Designing a minibinder against an EVE domain-containing protein

Our target is an EVE domain-containing protein from Thermoactinomycetaceae.

Target sequence: MNQAWIFQYNPRYGFDLMEYLKQYDPNDAETPTWSVNQHRKKIKKGDEVFFWKTQPDSGIYVIGRTLSDPFASHEPTRFGAIKCYVQFDYVLNKPILRKHLLTDPDFTHLSVLRNPKGTNFPVSPKEREILWEFFKHVGISSVF

Starting binder sequence: MIDKMRSLLDENTPESRREAAEMAIAALEAGIDDDEKFAEIGKLGMAAVKNDPEMKEKLIAALF

Modelled complex:
Amino acid sequence: MNQAWIFQYNPRYGFDLMEYLKQYDPNDAETPTWSVNQHRKKIKKGDEVFFWKTQPDSGIYVIGRTLSDPFASHEPTRFGAIKCYVQFDYVLNKPILRKHLLTDPDFTHLSVLRNPKGTNFPVSPKEREILWEFFKHVGISSVF
Amino acid sequence: MIDKMRSLLDENTPESRREAAEMAIAALEAGIDDDEKFAEIGKLGMAAVKNDPEMKEKLIAALF
Repeated sequence: MNQAWIFQYNPRYGFDLMEYLKQYDPNDAETPTWSVNQHRKKIKKGDEVFFWKTQPDSGIYVIGRTLSDPFASHEPTRFGAIKCYVQFDYVLNKPILRKHLLTDPDFTHLSVLRNPKGTNFPVSPKEREILWEFFKHVGISSVF
Repeated sequence: MIDKMRSLLDENTPESRREAAEMAIAALEAGIDDDEKFAEIGKLGMAAVKNDPEMKEKLIAALF
């Protein structure tokens, strides 16, 4: 059974996922990577990923998956040397915001809500189940 | 309204839980600008619908 993760980004620090996806050409795109700064031994190829934007309007905007185990990048950056390949599968028609998750006590232990410092946060099977109910309610659109 | 919702949840009858849920749904549908108020009303609504899957779906719809 594949694990679910939150991968966080801050568009103010050079990568705006929503702008990237507007310009994305699947016939010409390099496979994107994402930093793996936490849980390097637990994140595996084929894991489910919910991409979380920081403030303002912090929350989940994009659903995807890992395409590789974590690996040492040939070109380390200031964000670290360990990365994995990722695929962006769906854009939520409306984001699932931090404020929405705060209303449900089943998310009490979701680490991105309690301590949002970091890049990679685990999502429990129960949390994943509830998130997919929310995703179905707001709707999703294929990236491609 | 939050004090009323808490009182209804303390009463804890099927009717009082339904009334609290309906108050939460109406408030969410009207719009709440303050994130802390949004979260508190949502939490009270979720408590009200804890054992009512049909009303829980209505509450979730009102959140978004």

Every gain, loss or lack of change described here, like every structure, is a computational estimate rather than a measurement.

We begin with two substitutions in the binder: histidine in place of Met46, on helix 3, and leucine in place of Ile60, on helix 4. The starting design has no reliable placement on the target, so we cannot say what the old residues touch. The modelled interface improves. His46 hydrogen-bonds to the target's Thr103 and rests against Thr103, Asp104 and Pro105, while Leu60 lies against the target's Phe134 and His137. Each helix seems to gain a foothold, though we cannot divide the credit. This design becomes the baseline, the best so far, on which we build and against which we compare.

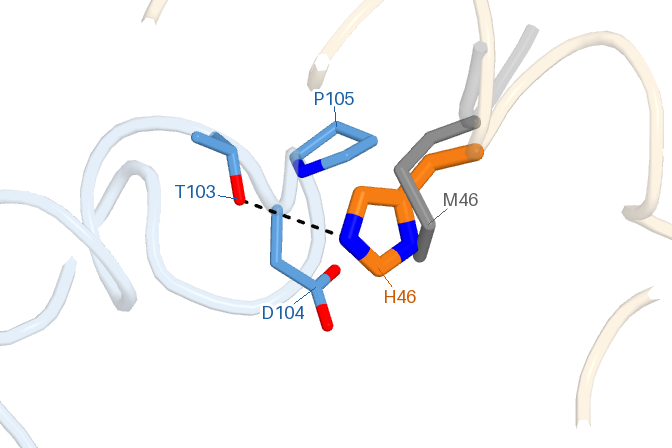
Histidine (orange) in place of Met46 (gray), with the target's Thr103, Asp104 and Pro105 in blue. In every panel, a dashed line is a polar contact in that particular model; a bond that most other predictions lack is treated as absent in the text.

Round two puts valine in place of Leu63, a helix 4 residue that only grazes the target's His100 and Thr103. The modelled interface is essentially unchanged. Val63 settles against His100 and the binder's Ala39 meets the target's Leu102, but His46 loses its hydrogen bond to Thr103. These shifts may simply cancel. The baseline keeps leucine.

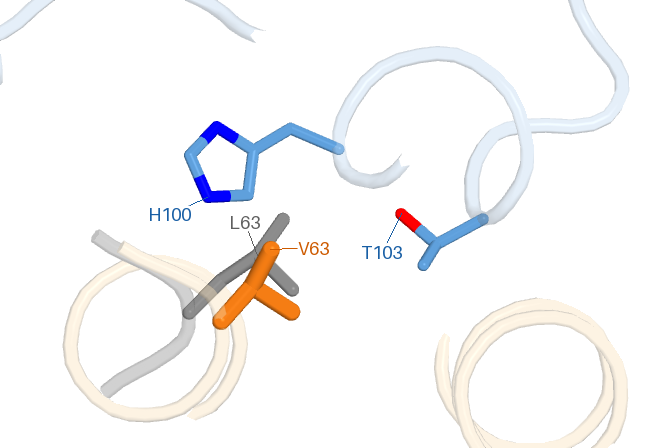
Valine in place of Leu63, beside the target's His100 and Thr103.

Next comes tryptophan in place of Gly42, where helix 3 just brushes the target's Thr103. The modelled interface deteriorates sharply, and the binder can no longer be placed with confidence. Glycine probably lets the helix approach the target closely, leaving no room for a large indole ring. Gly42 stays.

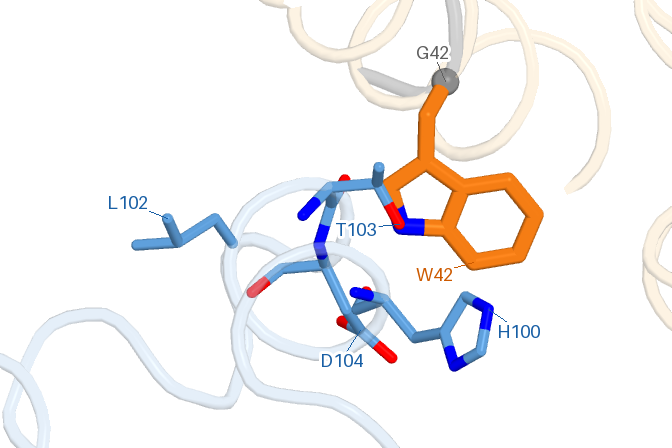
Tryptophan in place of Gly42, overlaid on the earlier design's pose, with the target's His100, Leu102, Thr103 and Asp104.

In round four we have glutamate in place of Lys56, which reaches from helix 4 to form a salt bridge with the target's Glu133. Here the modelled interface deteriorates greatly, leaving no dependable structure of the complex. The likely reason is that an attraction has become a repulsion between carboxylates. We keep the lysine.

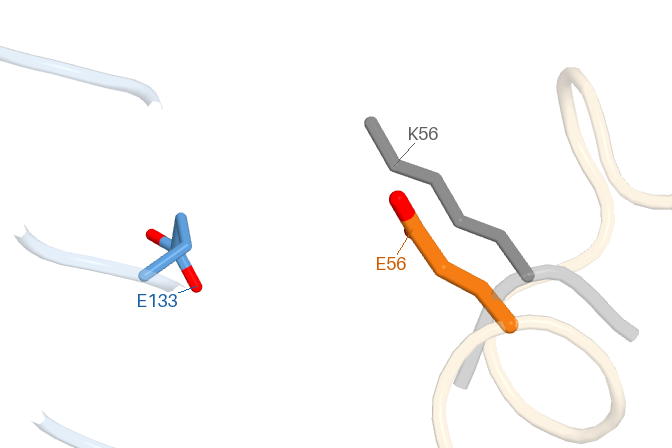
Glutamate in place of Lys56, with the target's Glu133.

Now consider tryptophan in place of Leu60, which lies against the target's Phe134 and His137. This improves the modelled interface. Trp60 keeps those partners, extends to Glu133 and makes a backbone hydrogen bond to His137. Elsewhere, the binder's Ala39 meets the target's Leu102, and Leu63 makes a backbone hydrogen bond to the target's His100. The broad ring presumably covers more of the target helix. Meanwhile His46 draws away from the target's Asp104 and Pro105, and Lys56 gives up its salt bridge, so that bridge appears dispensable. Trp60 joins the baseline.

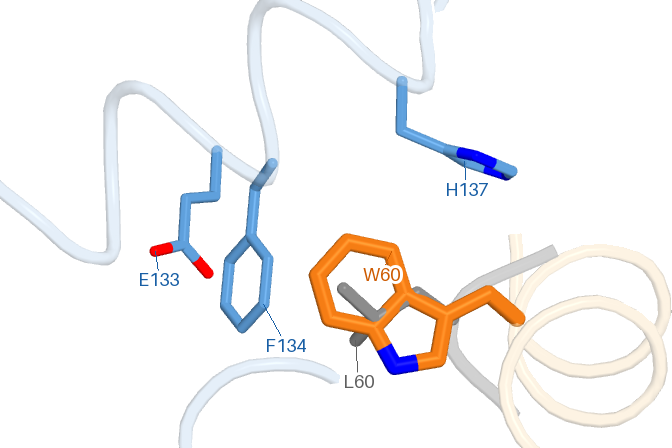
Tryptophan in place of Leu60, with the target's Glu133, Phe134 and His137.

Round six pairs histidine in place of Phe38 with glutamine in place of Leu63. Phe38, on helix 3, sits against the target's Lys99, His100 and Thr103, and Leu63 has its backbone hydrogen bond to His100. The modelled interface deteriorates severely, and no trustworthy arrangement emerges. Both substitutions make a nonpolar side chain polar, which could undermine packing around His100, but either might be responsible. Neither is kept.

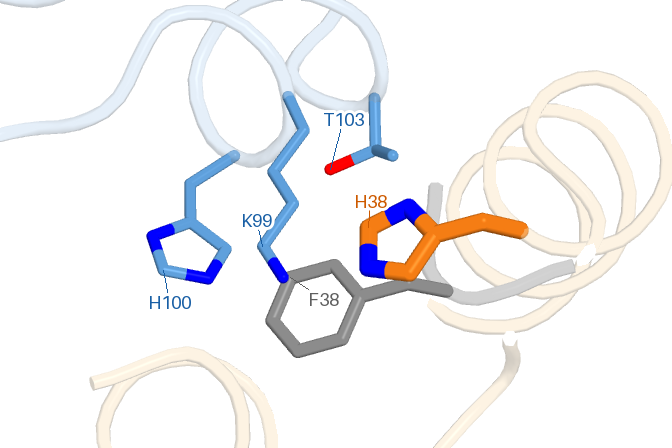
Histidine in place of Phe38, with the target's Lys99, His100 and Thr103.

We move to the binder's C-terminus, with glutamine in place of Phe64. That ring nestles among the target's Ile96, His100, Phe134, His137 and Val138. The modelled interface deteriorates drastically, and the binder's position becomes uncertain. A flexible, polar amide is probably a poor match for a pocket lined with rings and aliphatic groups. Phe64 remains.

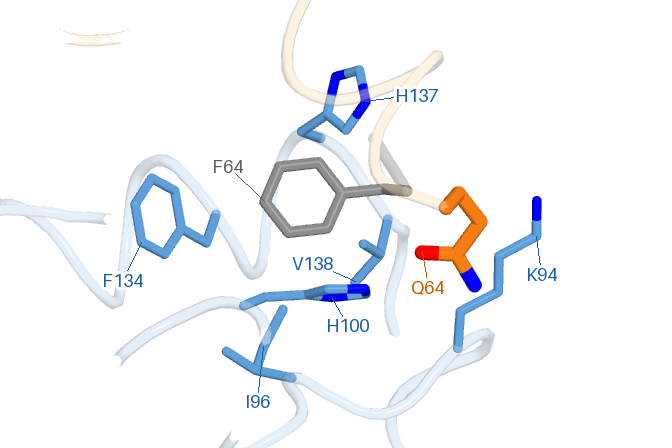
Glutamine in place of Phe64, with the target's Lys94, Ile96, His100, Phe134, His137 and Val138.

What about histidine in place of Trp60? The tryptophan covers the target's Glu133, Phe134 and His137, with a backbone hydrogen bond to the last of these. We see a large deterioration in the modelled interface, with no convincing placement. Since leucine also supports an interface here, the trouble is more likely histidine's polarity than its smaller size. The baseline stands.

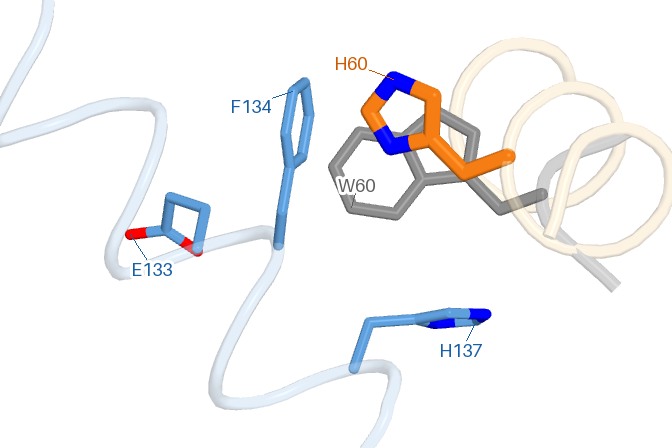
Histidine in place of Trp60, with the target's Glu133, Phe134 and His137.

Round nine tries isoleucine in place of Phe64, again in the pocket formed by the target's Ile96, His100, Phe134, His137 and Val138. The modelled interface deteriorates, though less than with glutamine. Ile64 still touches His100, His137 and Val138 and makes a backbone hydrogen bond to the target's Lys94, but it misses Ile96 and Phe134. The binder's His46 regains the target's Asp104 and Pro105, and Lys56 forms a salt bridge to Asp104. However, Ala39 leaves the target's Leu102, and Trp60 loses its Glu133 contact and its hydrogen bond to His137. Isoleucine seems suitably nonpolar but too short to fill the pocket, and it is set aside.

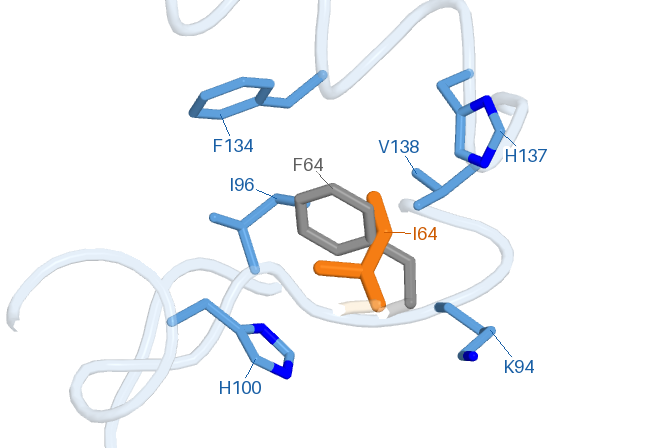
Isoleucine in place of Phe64, with the target's Lys94, Ile96, His100, Phe134, His137 and Val138.

One position earlier, we put phenylalanine in place of Leu63, whose link to the target is its backbone hydrogen bond to His100. The modelled interface deteriorates markedly, and the complex is no longer well defined. Because valine is tolerated here, a reasonable guess is that the rigid ring is too bulky for the space. Leucine is retained.

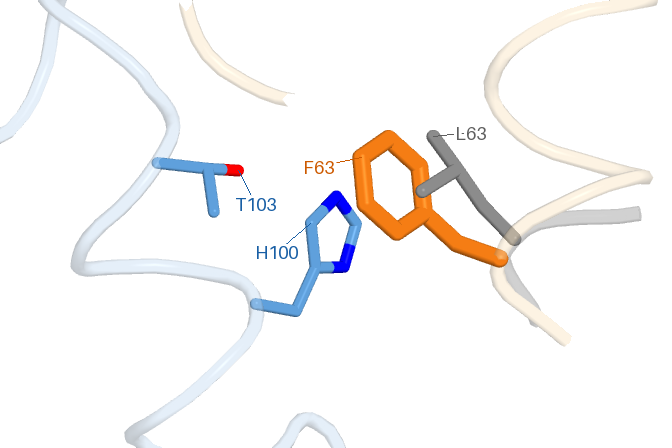
Phenylalanine in place of Leu63, with the target's His100 and Thr103.

Round eleven combines leucine in place of Lys43, threonine in place of Ala61 and threonine in place of Leu63. Lys43, on helix 3, leans on the target's Thr103; Ala61, on helix 4, scarcely reaches the target's His137; and Leu63 has its backbone bond to His100. Together they make the modelled interface deteriorate steeply, with no reliable contacts left to inspect. Beta-branched threonines might unsettle helix 4, or the lysine's contact might be missed, but we cannot tell. All three are dropped.

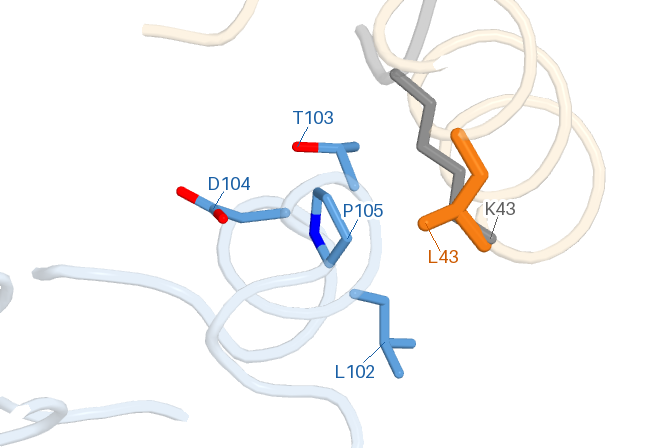
Leucine in place of Lys43, with the target's Leu102, Thr103, Asp104 and Pro105.

At the binder's N-terminus, we try serine in place of Met1, which has no lasting contact with the target. The modelled interface improves. Ser1 has no lasting contact either. Farther off, His46 regains the target's Asp104, while Ala39 loses the target's Leu102 and Leu63 loses its bond to His100. These contacts do not explain the gain. Ser1 is carried forward.

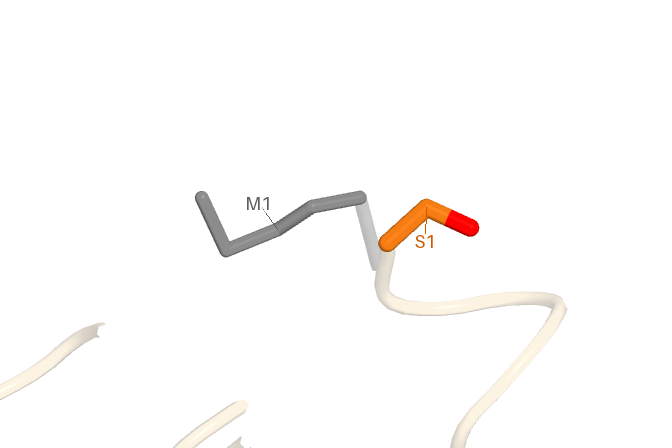
Serine in place of Met1, with no target residue near enough to be drawn.

Round thirteen places isoleucine in place of Ala39, a helix 3 residue just within reach of the target's Leu102 and Thr103. The result is an improvement in the modelled interface. Ile39 presses against the target's Lys99 and Leu102, and the binder's Asp35 forms a salt bridge with Lys99. His46 gains a hydrogen bond to the backbone of Thr103, and Leu63 recovers its bond to His100. The larger nonpolar side chain probably fills a gap that a methyl group can hardly span. Ile39 enters the baseline.

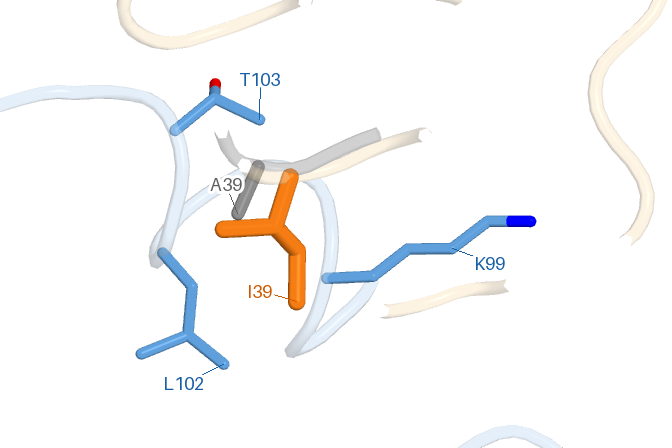
Isoleucine in place of Ala39, with the target's Lys99, Leu102 and Thr103.

Then we have tyrosine in place of Phe64. In this baseline, the phenylalanine contacts the target's Ile96, His100, Phe134, His137 and Val138 and makes a backbone hydrogen bond to Lys94. The modelled interface deteriorates sharply. Tyr64 keeps that bond, along with Ile96, His100 and Phe134, but loses His137 and Val138, and the binder's His46 loses its bond to the Thr103 backbone. The pocket apparently cannot accommodate the added hydroxyl, whether because of its bulk or its polarity. We stay with phenylalanine.

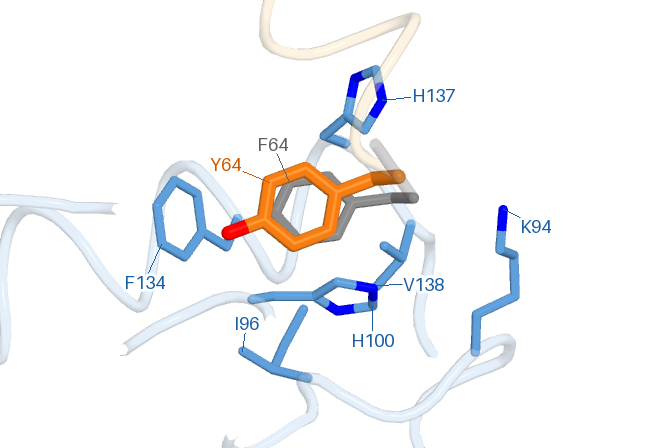
Tyrosine in place of Phe64, with the target's Lys94, Ile96, His100, Phe134, His137 and Val138.

Round fifteen brings valine in place of Ile41, a helix 3 residue with no consistent target contact. The modelled interface holds about level. Val41 likewise stays clear of the target, which may be why trimming it matters little, even though the bonds from His46 to the target's Thr103 backbone and from Leu63 to the target's His100 disappear. The baseline keeps Ile41.

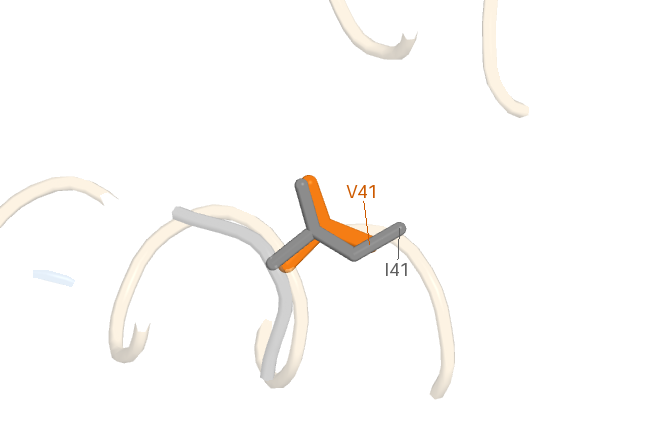
Valine in place of Ile41, with no target residue close enough to show.

Now take asparagine in place of Gly42 together with threonine in place of Trp60. The glycine skims the target's Thr103, and the tryptophan spreads over its Glu133, Phe134 and His137. The modelled interface deteriorates heavily, and the binder has no clear position. Crowding at position 42 and lost nonpolar surface at position 60 would both fit earlier rounds, but this pair does not separate them. Neither goes forward.

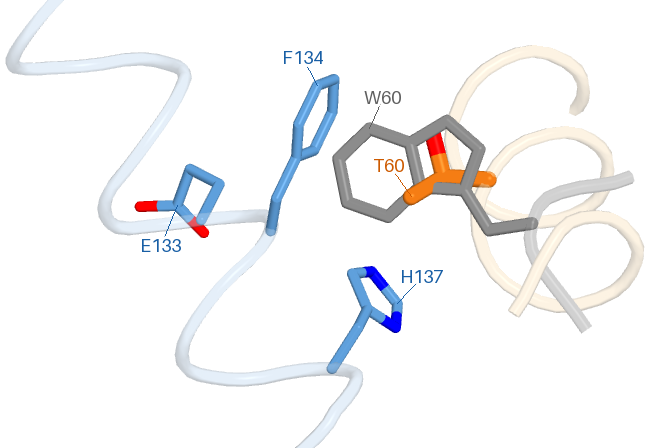
Threonine in place of Trp60, with the target's Glu133, Phe134 and His137.

Round seventeen has phenylalanine in place of Leu28 on helix 2, arginine in place of Lys50 in a loop, and leucine in place of Trp60. Of the old residues, only Trp60 steadily touches the target, at Glu133, Phe134 and His137. With this combination, the modelled interface improves. Leu60 touches Phe134 and His137, while Phe28 and Arg50 find no regular partner on the target. His46 loses its bond to the Thr103 backbone, and Leu63 its bond to His100. The contacts offer no explanation, and we cannot conclude that leucine itself beats tryptophan, given round five. All three substitutions pass into the baseline.

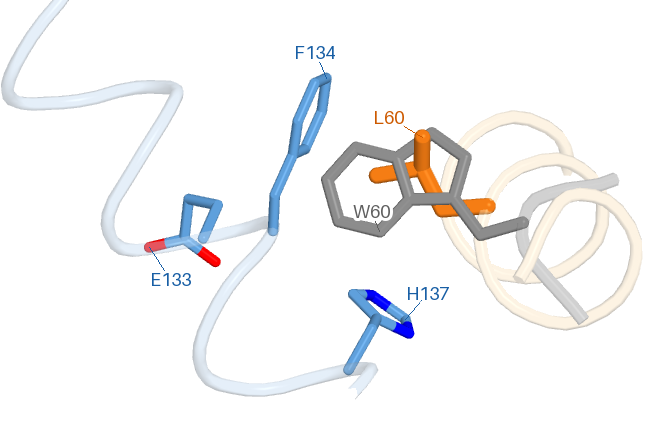
Leucine in place of Trp60, with the target's Glu133, Phe134 and His137.

Round eighteen combines asparagine in place of His46, leucine in place of Glu57 and phenylalanine in place of Leu60. His46 hydrogen-bonds to the target's Thr103 and lies along Thr103, Asp104 and Pro105. Glu57, on helix 4, hydrogen-bonds to the target's His137 but sits near the similarly charged Glu133, and Leu60 touches Phe134 and His137. The modelled interface deteriorates. Asn46 offers only a hydrogen bond to the Thr103 backbone, Leu57 has no stable contact, and Phe60 touches the same residues as leucine did. Losing the histidine's packing and the glutamate's hydrogen bond may outweigh any relief from charge repulsion, though no single substitution can be blamed. The baseline is unchanged.

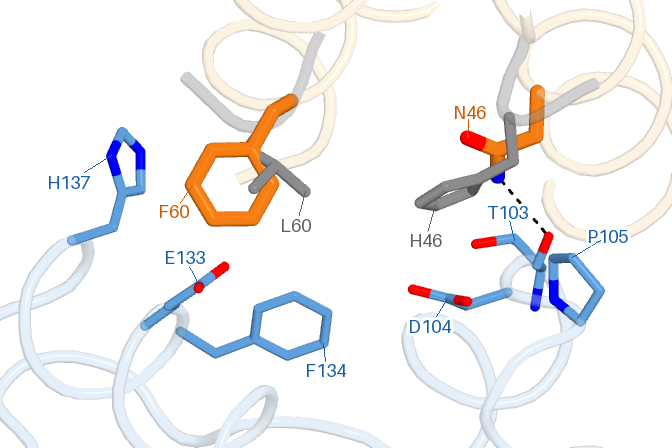
Asparagine in place of His46 and phenylalanine in place of Leu60, with the target's Thr103, Asp104, Pro105, Glu133, Phe134 and His137.

The best design overall is therefore the one from round seventeen, carrying Ser1, Phe28, Ile39, His46, Arg50 and Leu60. Its modelled interface is greatly improved over the start and is predicted with confidence.

Final binder sequence: SIDKMRSLLDENTPESRREAAEMAIAAFEAGIDDDEKFIEIGKLGHAAVRNDPEMKEKLLAALF

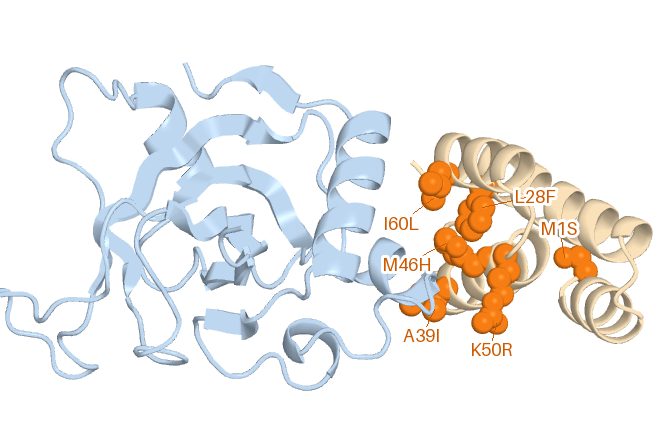
The whole final complex, with the target in pale blue, the binder in pale orange and the side chains that differ from the start as orange spheres.

So what does this target want from a binder? The predictions favor phenylalanine at binder position 64, in the pocket formed by the target's Ile96, His100, Phe134, His137 and Val138; isoleucine does worse there, and glutamine and tyrosine far worse. Beside it, they favor a sizeable hydrophobic residue at position 60, leucine or tryptophan, against Phe134 and His137, with the binder's Glu57 supplying a hydrogen bond to His137.

Along the target's stretch from Lys99 to Pro105, they favor a close approach by helix 3, with glycine at position 42 and a larger aliphatic residue, isoleucine, at 39. The binder's aromatic Phe38, acidic Asp35, long Lys43 and hydrogen-bonding His46 ring complete that face, although none of these is tested alone.

The things to avoid, by these predictions, are bulk at positions 42 and 63, polar side chains at 60 and 64, and a negative charge at 56, near the target's Glu133.